Researcher: The target is the bacterial GrdX protein: MKLITNNPRFSNEKVRNIEVEYYDIEYLDVLKKVRDYVHENWEIVTHPLYGSVKPNETIYRSVVIKKNNELDVASINLISEAVGTFEKFRKNKEVPQWTDRVKDDFSVIDYDLLLNAINRIL

The starting design is a 72-residue minibinder: NPSEAEVRQMREMAKYALKLVTGPRFARLRKVLERFLAGEISIDELGSAVERLPESEKRFFKALARIFFQFQ

Backbone model:
């Protein structure tokens, strides 16, 4: 399994048996990387919008995926809907320029909610 | 001394937090929030209870509260 994330709190972490792939990229680019993996027969394990706090304002996204033997149609639908939902929330809106404190708060929330999701599934 | 509006806003924040803290990672925080919303503890007692939580749950609650009230 892999964790695809732009949250720096995961950058040097090993979470159970999950390989962490950290990238210094935008929220939408995380979703696009997950979409690319889904087309390479990866299945989405944690919902791409799981634990979205203030989806218009958060800058971090973390998604767990696992290798499958075939294309997973449910995962295609999930990532398509997630990208569409992101574009809907960000339509006519720019992400605020956050202070380091606010960015850190968003990173804590994303980190702890993802770990909670992993603990509930695995 | 907390105003009526501050108590109401904290109750709304607590309701929001309960939608997020649904698993074993947040068990103690969840109980504290439930007691507050049930009227079993005051807003001041909530603050004291949060300070006694495990560091990860305390950190999470404080981060969430700051984000929630940033947009008020």
């Amino acid at each position: 399994m892999k964790l695809i994330t732009n949250n720096p709190r995961f950058s040097n972490e090993k979470v159970r048996n999950i390989e962490v792939e950290y990238y210094d990229i935008e929220y939408l680019d995380v979703l696009k990387k997950v979409r690319d993996y889904v087309h390479e027969n990866w299945e989405i394990v944690t919902h791409p919008l799981y634990g979205s706090v203030k989806p218009n304002e958060t800058i971090y996204r973390s998604v767990v995926i696992k290798k499958n033997n075939e294309l997973d149609v449910a995962s295609i639908n999930l990532i398509s809907e997630a990208v569409g939902t992101f574009e809907k929330f960000r339509k006519n809106k720019e992400v605020p320029q956050w202070t380091d404190r606010v960015k850190d708060d968003f990173s804590v929330i994303d980190y702890d909610l993802l770990l909670n999701a992993i603990n509930r599934i695995l | 001394n907390p105003s009526e509006a501050e108590v109401r806003q904290m109750r709304e924040m607590a309701k929001y937090a309960l939608k997020l803290v649904t698993g074993p990672r947040f068990a103690r925080l969840r109980k504290v929030l439930e007691r507050f919303l049930a009227g079993e503890i005051s807003i001041d007692e909530l603050g004291s209870a949060v300070e006694r939580l495990p560091e990860s749950e305390k950190r999470f609650f404080k981060a969430l509260a700051r984000i929630f009230f940033q947009f008020q």

How does it sit?

Modeller: Every structure and effect described here is a computed prediction, not a measurement. The binder's fourth helix lies along a target helix, setting F60, A63, L64 and I67 around target I109, while R59 and R66 form salt bridges with target D112 and D105. A binder loop carrying T22, R25 and F26 meets the target between D112 and R120. Binder Y16 and L20 rest on target V53, and binder F71 on target W98.

Researcher: Round one is T22Y/G23F, in that loop. T22 hydrogen-bonds to target R120, and G23 grazes target N116 and R120. Is predicted binding stronger or weaker?

Modeller: Far weaker, with no reliable bound position. Two aromatic rings may crowd the loop, or its shape may depend on glycine's flexibility. The starting design remains the parent, the best so far, on which new mutations are made.

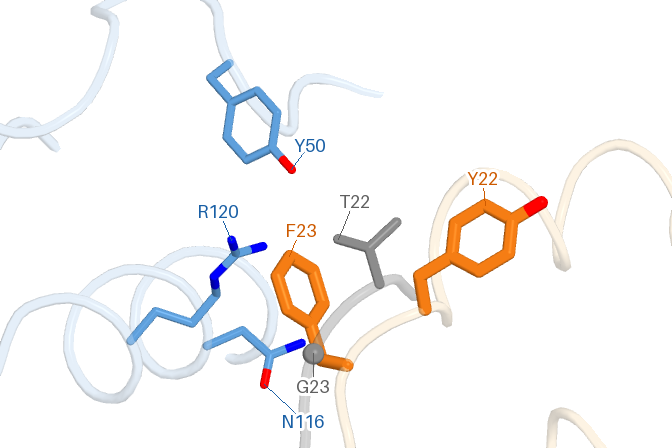
T22Y/G23F near target Y50, N116 and R120, with old side chains gray, new ones orange and target residues blue. Each close-up shows one of several predicted models, with close polar atoms joined by dashes; the text follows the consensus of the predictions, so the two can differ.

Researcher: Next is L20Y/F26D/R66L. L20 touches target V53, F26 covers target D112, L113 and N116, and R66 pairs with target D105. Tell me what this does to predicted affinity.

Modeller: It lowers it sharply, and the binder's placement becomes uncertain. An aspartate beside target D112 could be repelled, and leucine cannot form a salt bridge, but no single mutation can be blamed.

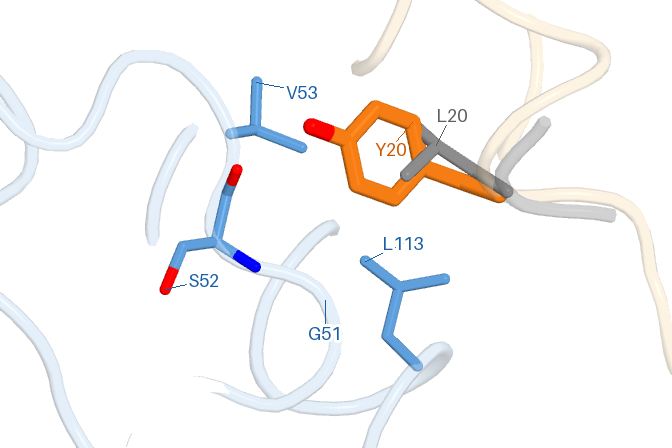
L20Y, with the variant laid onto the parent's pose, near target G51, S52, V53 and L113.

Researcher: R59, on helix 4, lies against target V108 and pairs with D112, though it is near the target's positive R9. How does predicted affinity change with R59F?

Modeller: It falls steeply, leaving no trustworthy pose. The salt bridge is probably worth much more than any relief from the nearby positive charge.

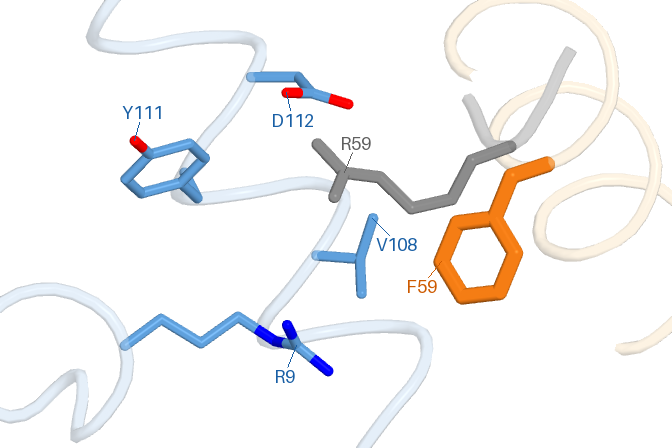
R59F beside target R9, V108, Y111 and D112.

Researcher: On the same helix, A63 sits against target D105, V108 and I109, and F71 against target W98. Is A63H/F71W expected to bind more strongly or more weakly?

Modeller: Much more weakly, and no convincing complex emerges. Both side chains grow. Histidine may not fit where alanine brings the helices close together, though the tryptophan could also contribute.

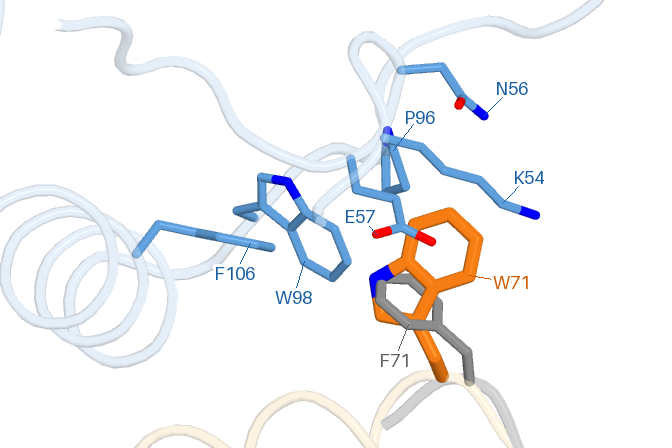
F71W among target K54, E57, W98 and F106.

Researcher: L20M/F26H/F60R changes L20, on target V53, and two phenylalanines that share target D112 and L113. F60 also reaches target I109. What does that do to modelled affinity?

Modeller: It lowers it greatly, with no dependable contacts to inspect. A polar ring and a charged side chain probably make poor cover for the target's hydrophobic I109 and L113.

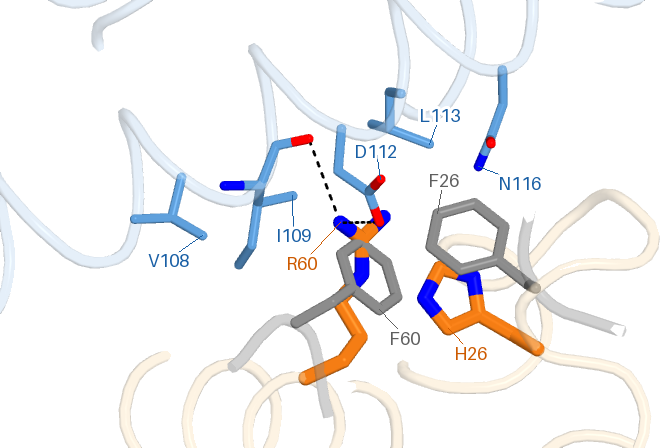
F26H/F60R facing target V108, I109, D112, L113 and N116.

Researcher: L64 touches target V53 and I109, while I67 touches target K54, D105, F106 and I109. Describe the change in predicted affinity with L64A/I67R.

Modeller: It falls a long way, and the pose is unresolved. Shrinking one hydrophobic side chain and charging another plausibly disrupts the packing of helix 4. The starting design is still the parent.

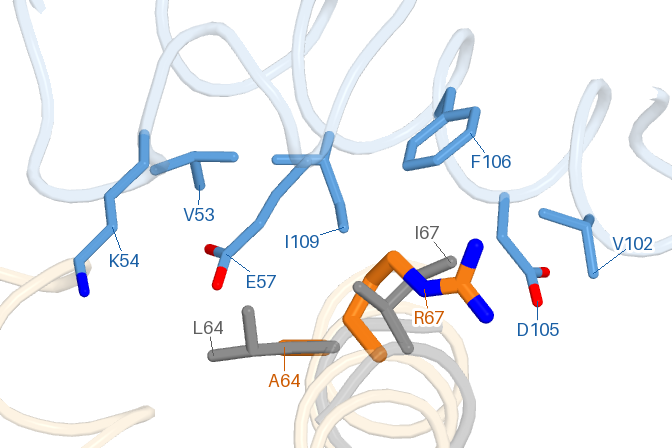
L64A/I67R near target V53, K54, D105, F106 and I109.

Researcher: Round seven is S56H/F71R, toward opposite ends of helix 4. S56 only brushes target D112, and F71 leans on target W98. Stronger or weaker in the prediction?

Modeller: Stronger, so this becomes the parent. H56 still only brushes target D112, and R71 makes no lasting contact with the target, so the contacts don't explain the gain.

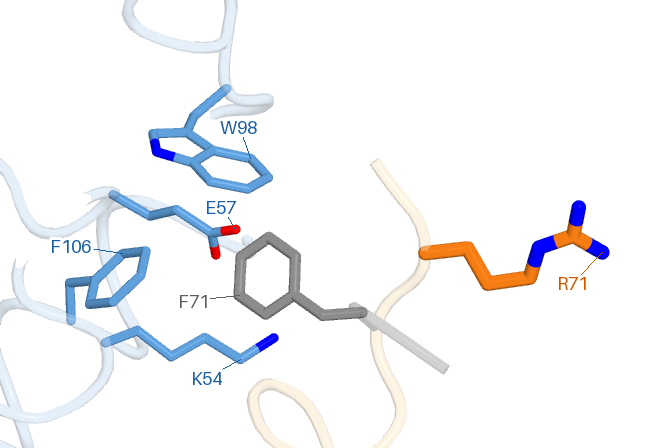
F71R with target K54, E57, W98 and F106.

Researcher: In N1S/A5E/Q70H, N1 and A5 have no steady target partner, while Q70 skims target W98 and V102. Tell me the effect on computed affinity.

Modeller: It stays about the same, and the parent is kept. H70 settles against target W98, but this extra contact near the helix end brings no evident benefit.

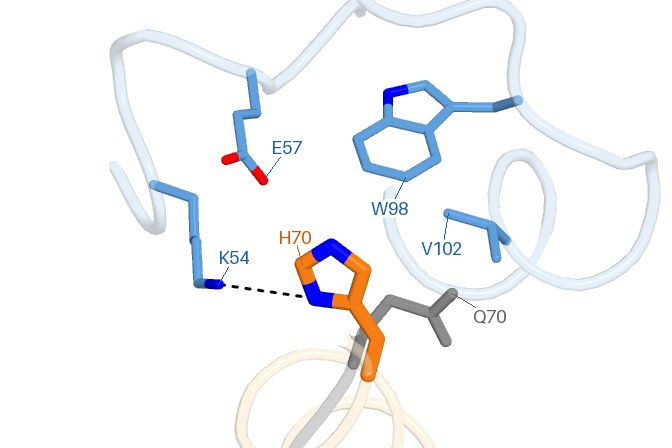
Q70H near target K54, E57, W98 and V102.

Researcher: Back in the binder loop, R25 lies along target D112, L115 and N116, with a salt bridge to D112. How does predicted affinity respond to R25Q?

Modeller: It falls. Q25 keeps target N116 and hydrogen-bonds to N119, but gives up D112 and L115, which is probably a poor trade. Elsewhere, binder Q72 gains contact with target P96, and binder I67 loses target I109.

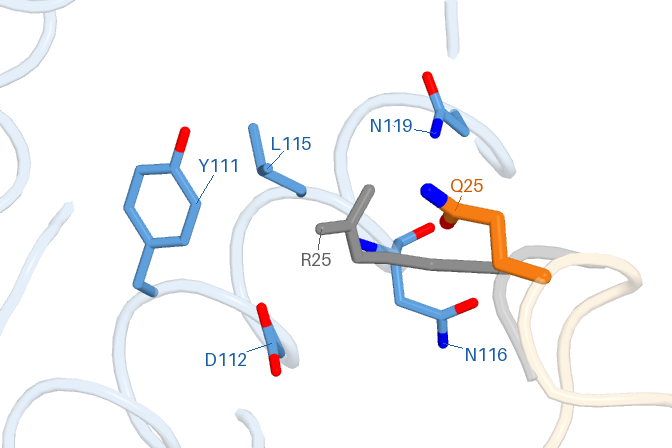
R25Q beside target D112, L115, N116 and N119.

Researcher: T22D replaces the loop threonine that hydrogen-bonds to target R120. Which word fits its predicted binding, stronger or weaker?

Modeller: Stronger, and it is carried forward. D22 forms a salt bridge with target R120. A short, negative side chain likely suits this positive partner better than a neutral hydroxyl does, while adding little bulk.

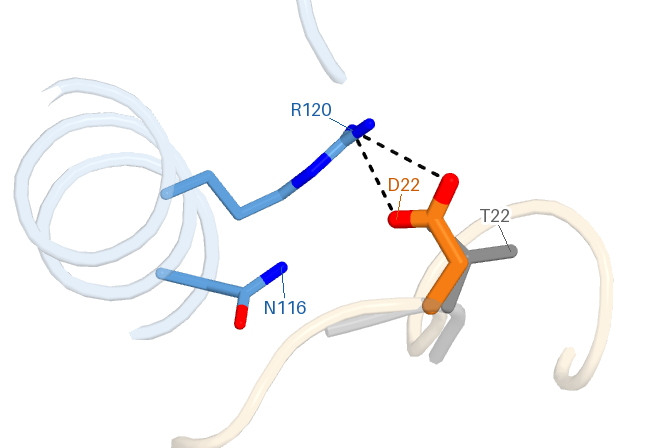
T22D with target N116 and R120.

Researcher: Now R25Y/Q70A/R71M. R25 contacts target D112, L115 and N116, Q70 hardly reaches target K54 and W98, and R71 has no steady partner. What happens to expected affinity?

Modeller: It goes up, giving a new parent. Y25 covers the same three target residues, with a hydrogen bond to D112 replacing the salt bridge. A70 has no stable contact, while M71 nestles against target K54, E57, W98 and F106, and binder I67 lets go of target K54. Either the ring or the methionine could be improving the fit.

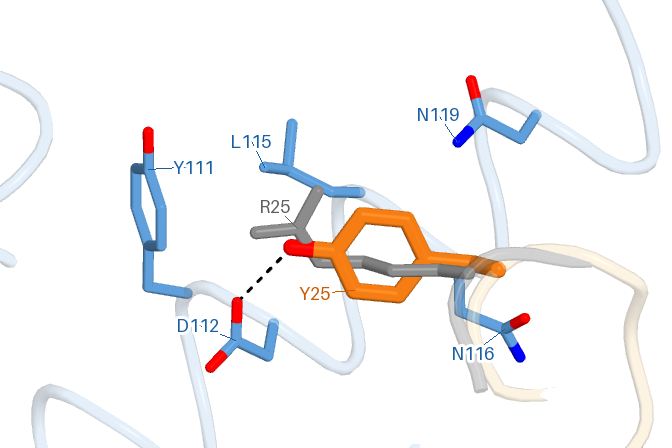
R25Y against target D112, L115 and N116.

Researcher: Y25R restores the arginine alone, removing the ring from target D112, L115 and N116. Describe the predicted change in affinity.

Modeller: It falls, so Y25 stays. R25 regains the salt bridge to target D112 and adds a backbone hydrogen bond with N116, while binder R59 is again near target R9. This isolates tyrosine as the better residue here, perhaps because a rigid ring covers the surface better than a flexible chain while still bonding to the aspartate.

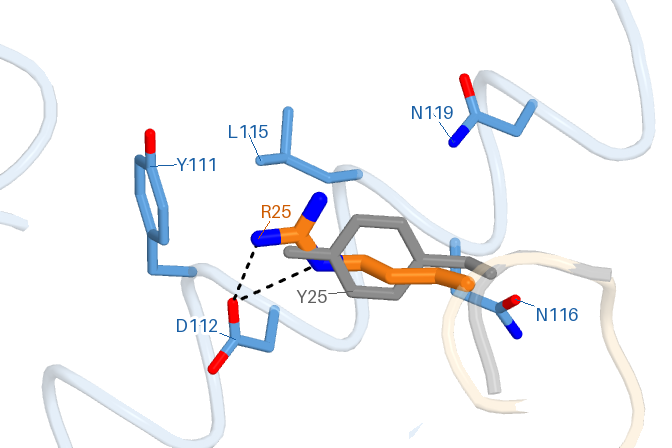
Y25R against target D112, L115 and N116.

Researcher: F60M/A63I alters two helix 4 residues, F60 over target I109 and L113, and A63 against target D105, V108 and I109. Is modelled binding stronger or weaker?

Modeller: Far weaker, without a credible docking position. As with histidine earlier, isoleucine may be too large for position 63, although losing the F60 ring is another possible cause.

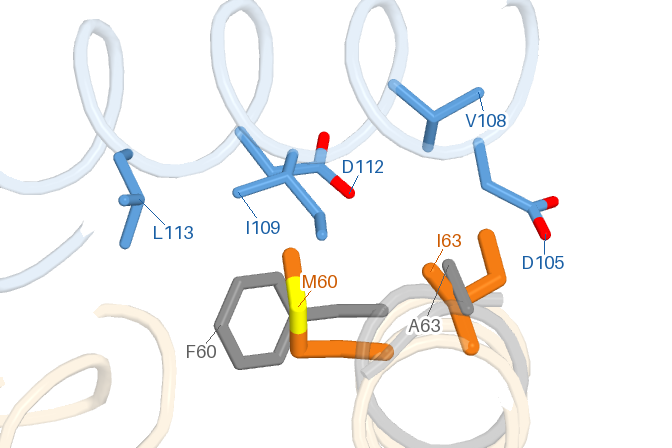
F60M/A63I facing target D105, V108, I109, D112 and L113.

Researcher: K15, on helix 1, makes no regular contact with the target. Tell me what K15R does to predicted affinity.

Modeller: It leaves it essentially unchanged, and the parent stands. R15 doesn't engage the target either, as seems reasonable for a swap that preserves charge outside the interface.

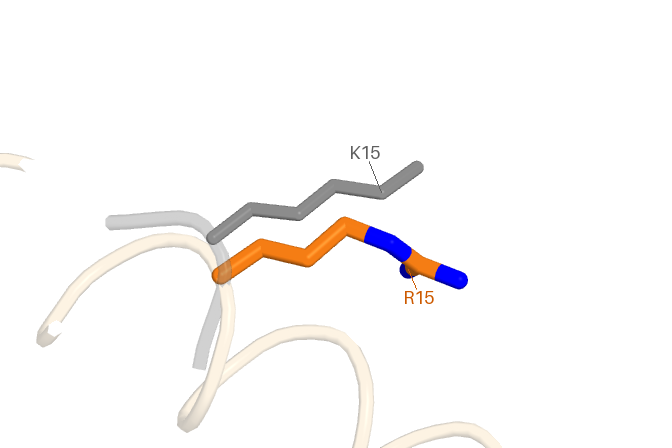
K15R, with no target residue close enough to draw.

Researcher: In N1S/V21A/L64W, the first two residues have no steady target contacts, and L64 touches target V53 and I109. How does predicted affinity move?

Modeller: It rises, and all three mutations enter the parent. S1 and A21 remain unengaged, and W64 keeps target V53 but not I109. Binder R66 gains packing against target R101, while I67 loses target I109 and M71 loses target K54. The larger ring may adjust how helix 4 sits, but the contacts give no clear explanation.

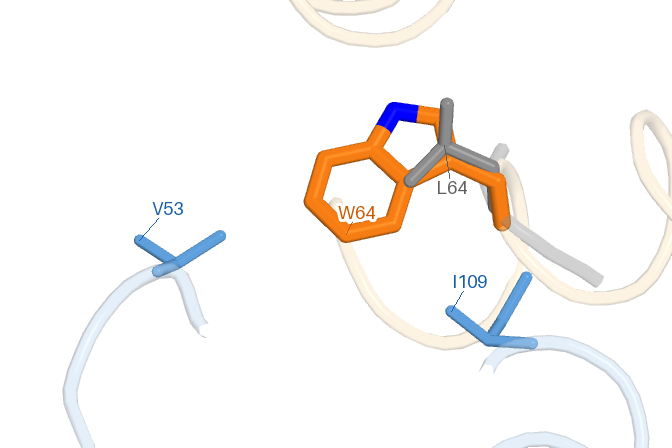
L64W beside target V53 and I109.

Researcher: Consider Y25A/F26L/M71D. The two loop rings together cover target D112, L113, L115 and N116, and M71 rests on target E57 and F106. Stronger or weaker, as predicted?

Modeller: Much weaker. Neither A25 nor L26 holds on to the target. D71 touches target W98 and forms a salt bridge with K54, but lies near the negative E57, and binder R59 again approaches target R9. Lost loop packing is a likely cause, possibly compounded by repulsion.

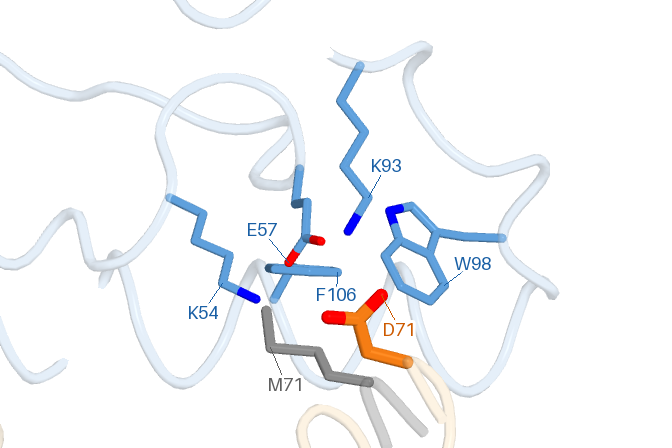
M71D among target K54, E57, K93, W98 and F106.

Researcher: L20 now lies against target G51 and L113, and A63 still meets target D105, V108 and I109. What does L20A/A63S do to computed affinity?

Modeller: It leaves it about level, so the parent is retained. A20 makes only glancing contacts. S63 keeps alanine's partners and adds a hydrogen bond to target D105, while binder W64 gains target I109 and R66 loses its packing on target R101. Serine seems small enough to fit, though a gain at one position could mask a loss at the other.

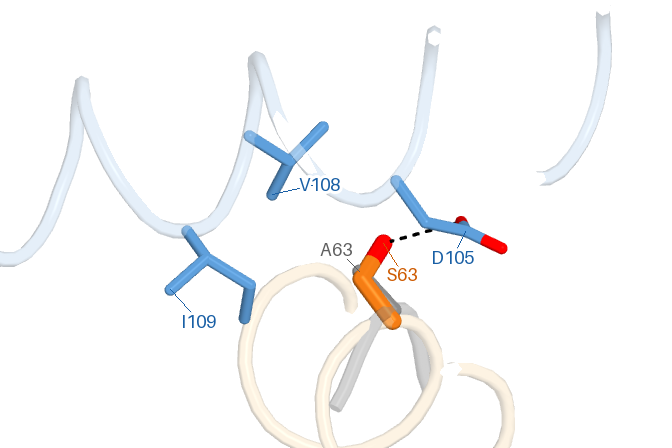
A63S against target D105, V108 and I109.

Researcher: F26Y adds a hydroxyl to the loop ring that sits on target D112, L113 and N116. Describe the change in predicted affinity.

Modeller: It falls sharply. Y26 hydrogen-bonds to the backbone of target D112 and still touches L113 and N116. However, binder Y25 loses target L115, and binder D22 trades its hydrogen bond with target N116 for one involving the backbone. Making room for the hydroxyl probably shifts the loop, costing more than the new bond returns.

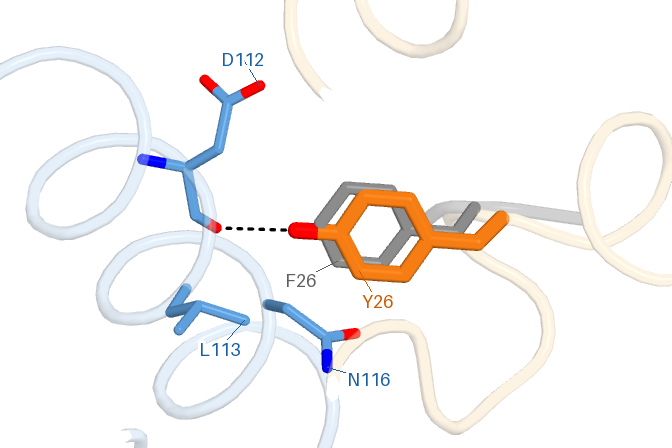
F26Y beside target D112, L113 and N116.

Researcher: Which design comes out best overall?

Modeller: The one from round fifteen, predicted to bind far better than the start, with a confidently modelled interface. It carries N1S/V21A/T22D/R25Y/S56H/L64W/Q70A/F71M: SPSEAEVRQMREMAKYALKLADGPYFARLRKVLERFLAGEISIDELGSAVERLPEHEKRFFKAWARIFFAMQ

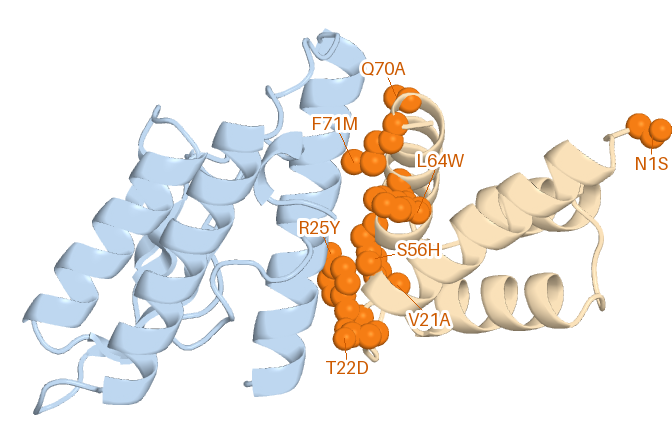
The whole final complex, with the target pale blue, the binder pale orange and side chains that differ from the start as orange spheres.

Researcher: What does this target want from a binder?

Modeller: The predictions favor hydrophobic cover along the target helix at V108, I109 and L113, bordered by complementary charges. Single mutations give the clearest evidence. They support binder arginine at 59 for target D112, aspartate at 22 for target R120, tyrosine at 25 across target D112, L115 and N116, and phenylalanine at 26 against target L113.

Combined mutations suggest, less firmly, keeping phenylalanine at binder position 60, a small alanine or serine at 63, and substantial hydrophobic side chains at 64 and 67. The best design also pairs R66 with target D105 and places M71 against target E57 and F106, though neither is tested alone.

The predictions disfavor bulk at binder position 63, paired aromatics at 22 and 23, and charges at 26, 60 or 67, all judged alongside other mutations. They also argue against buying a hydrogen bond at the expense of existing packing, as both R25Q and F26Y do.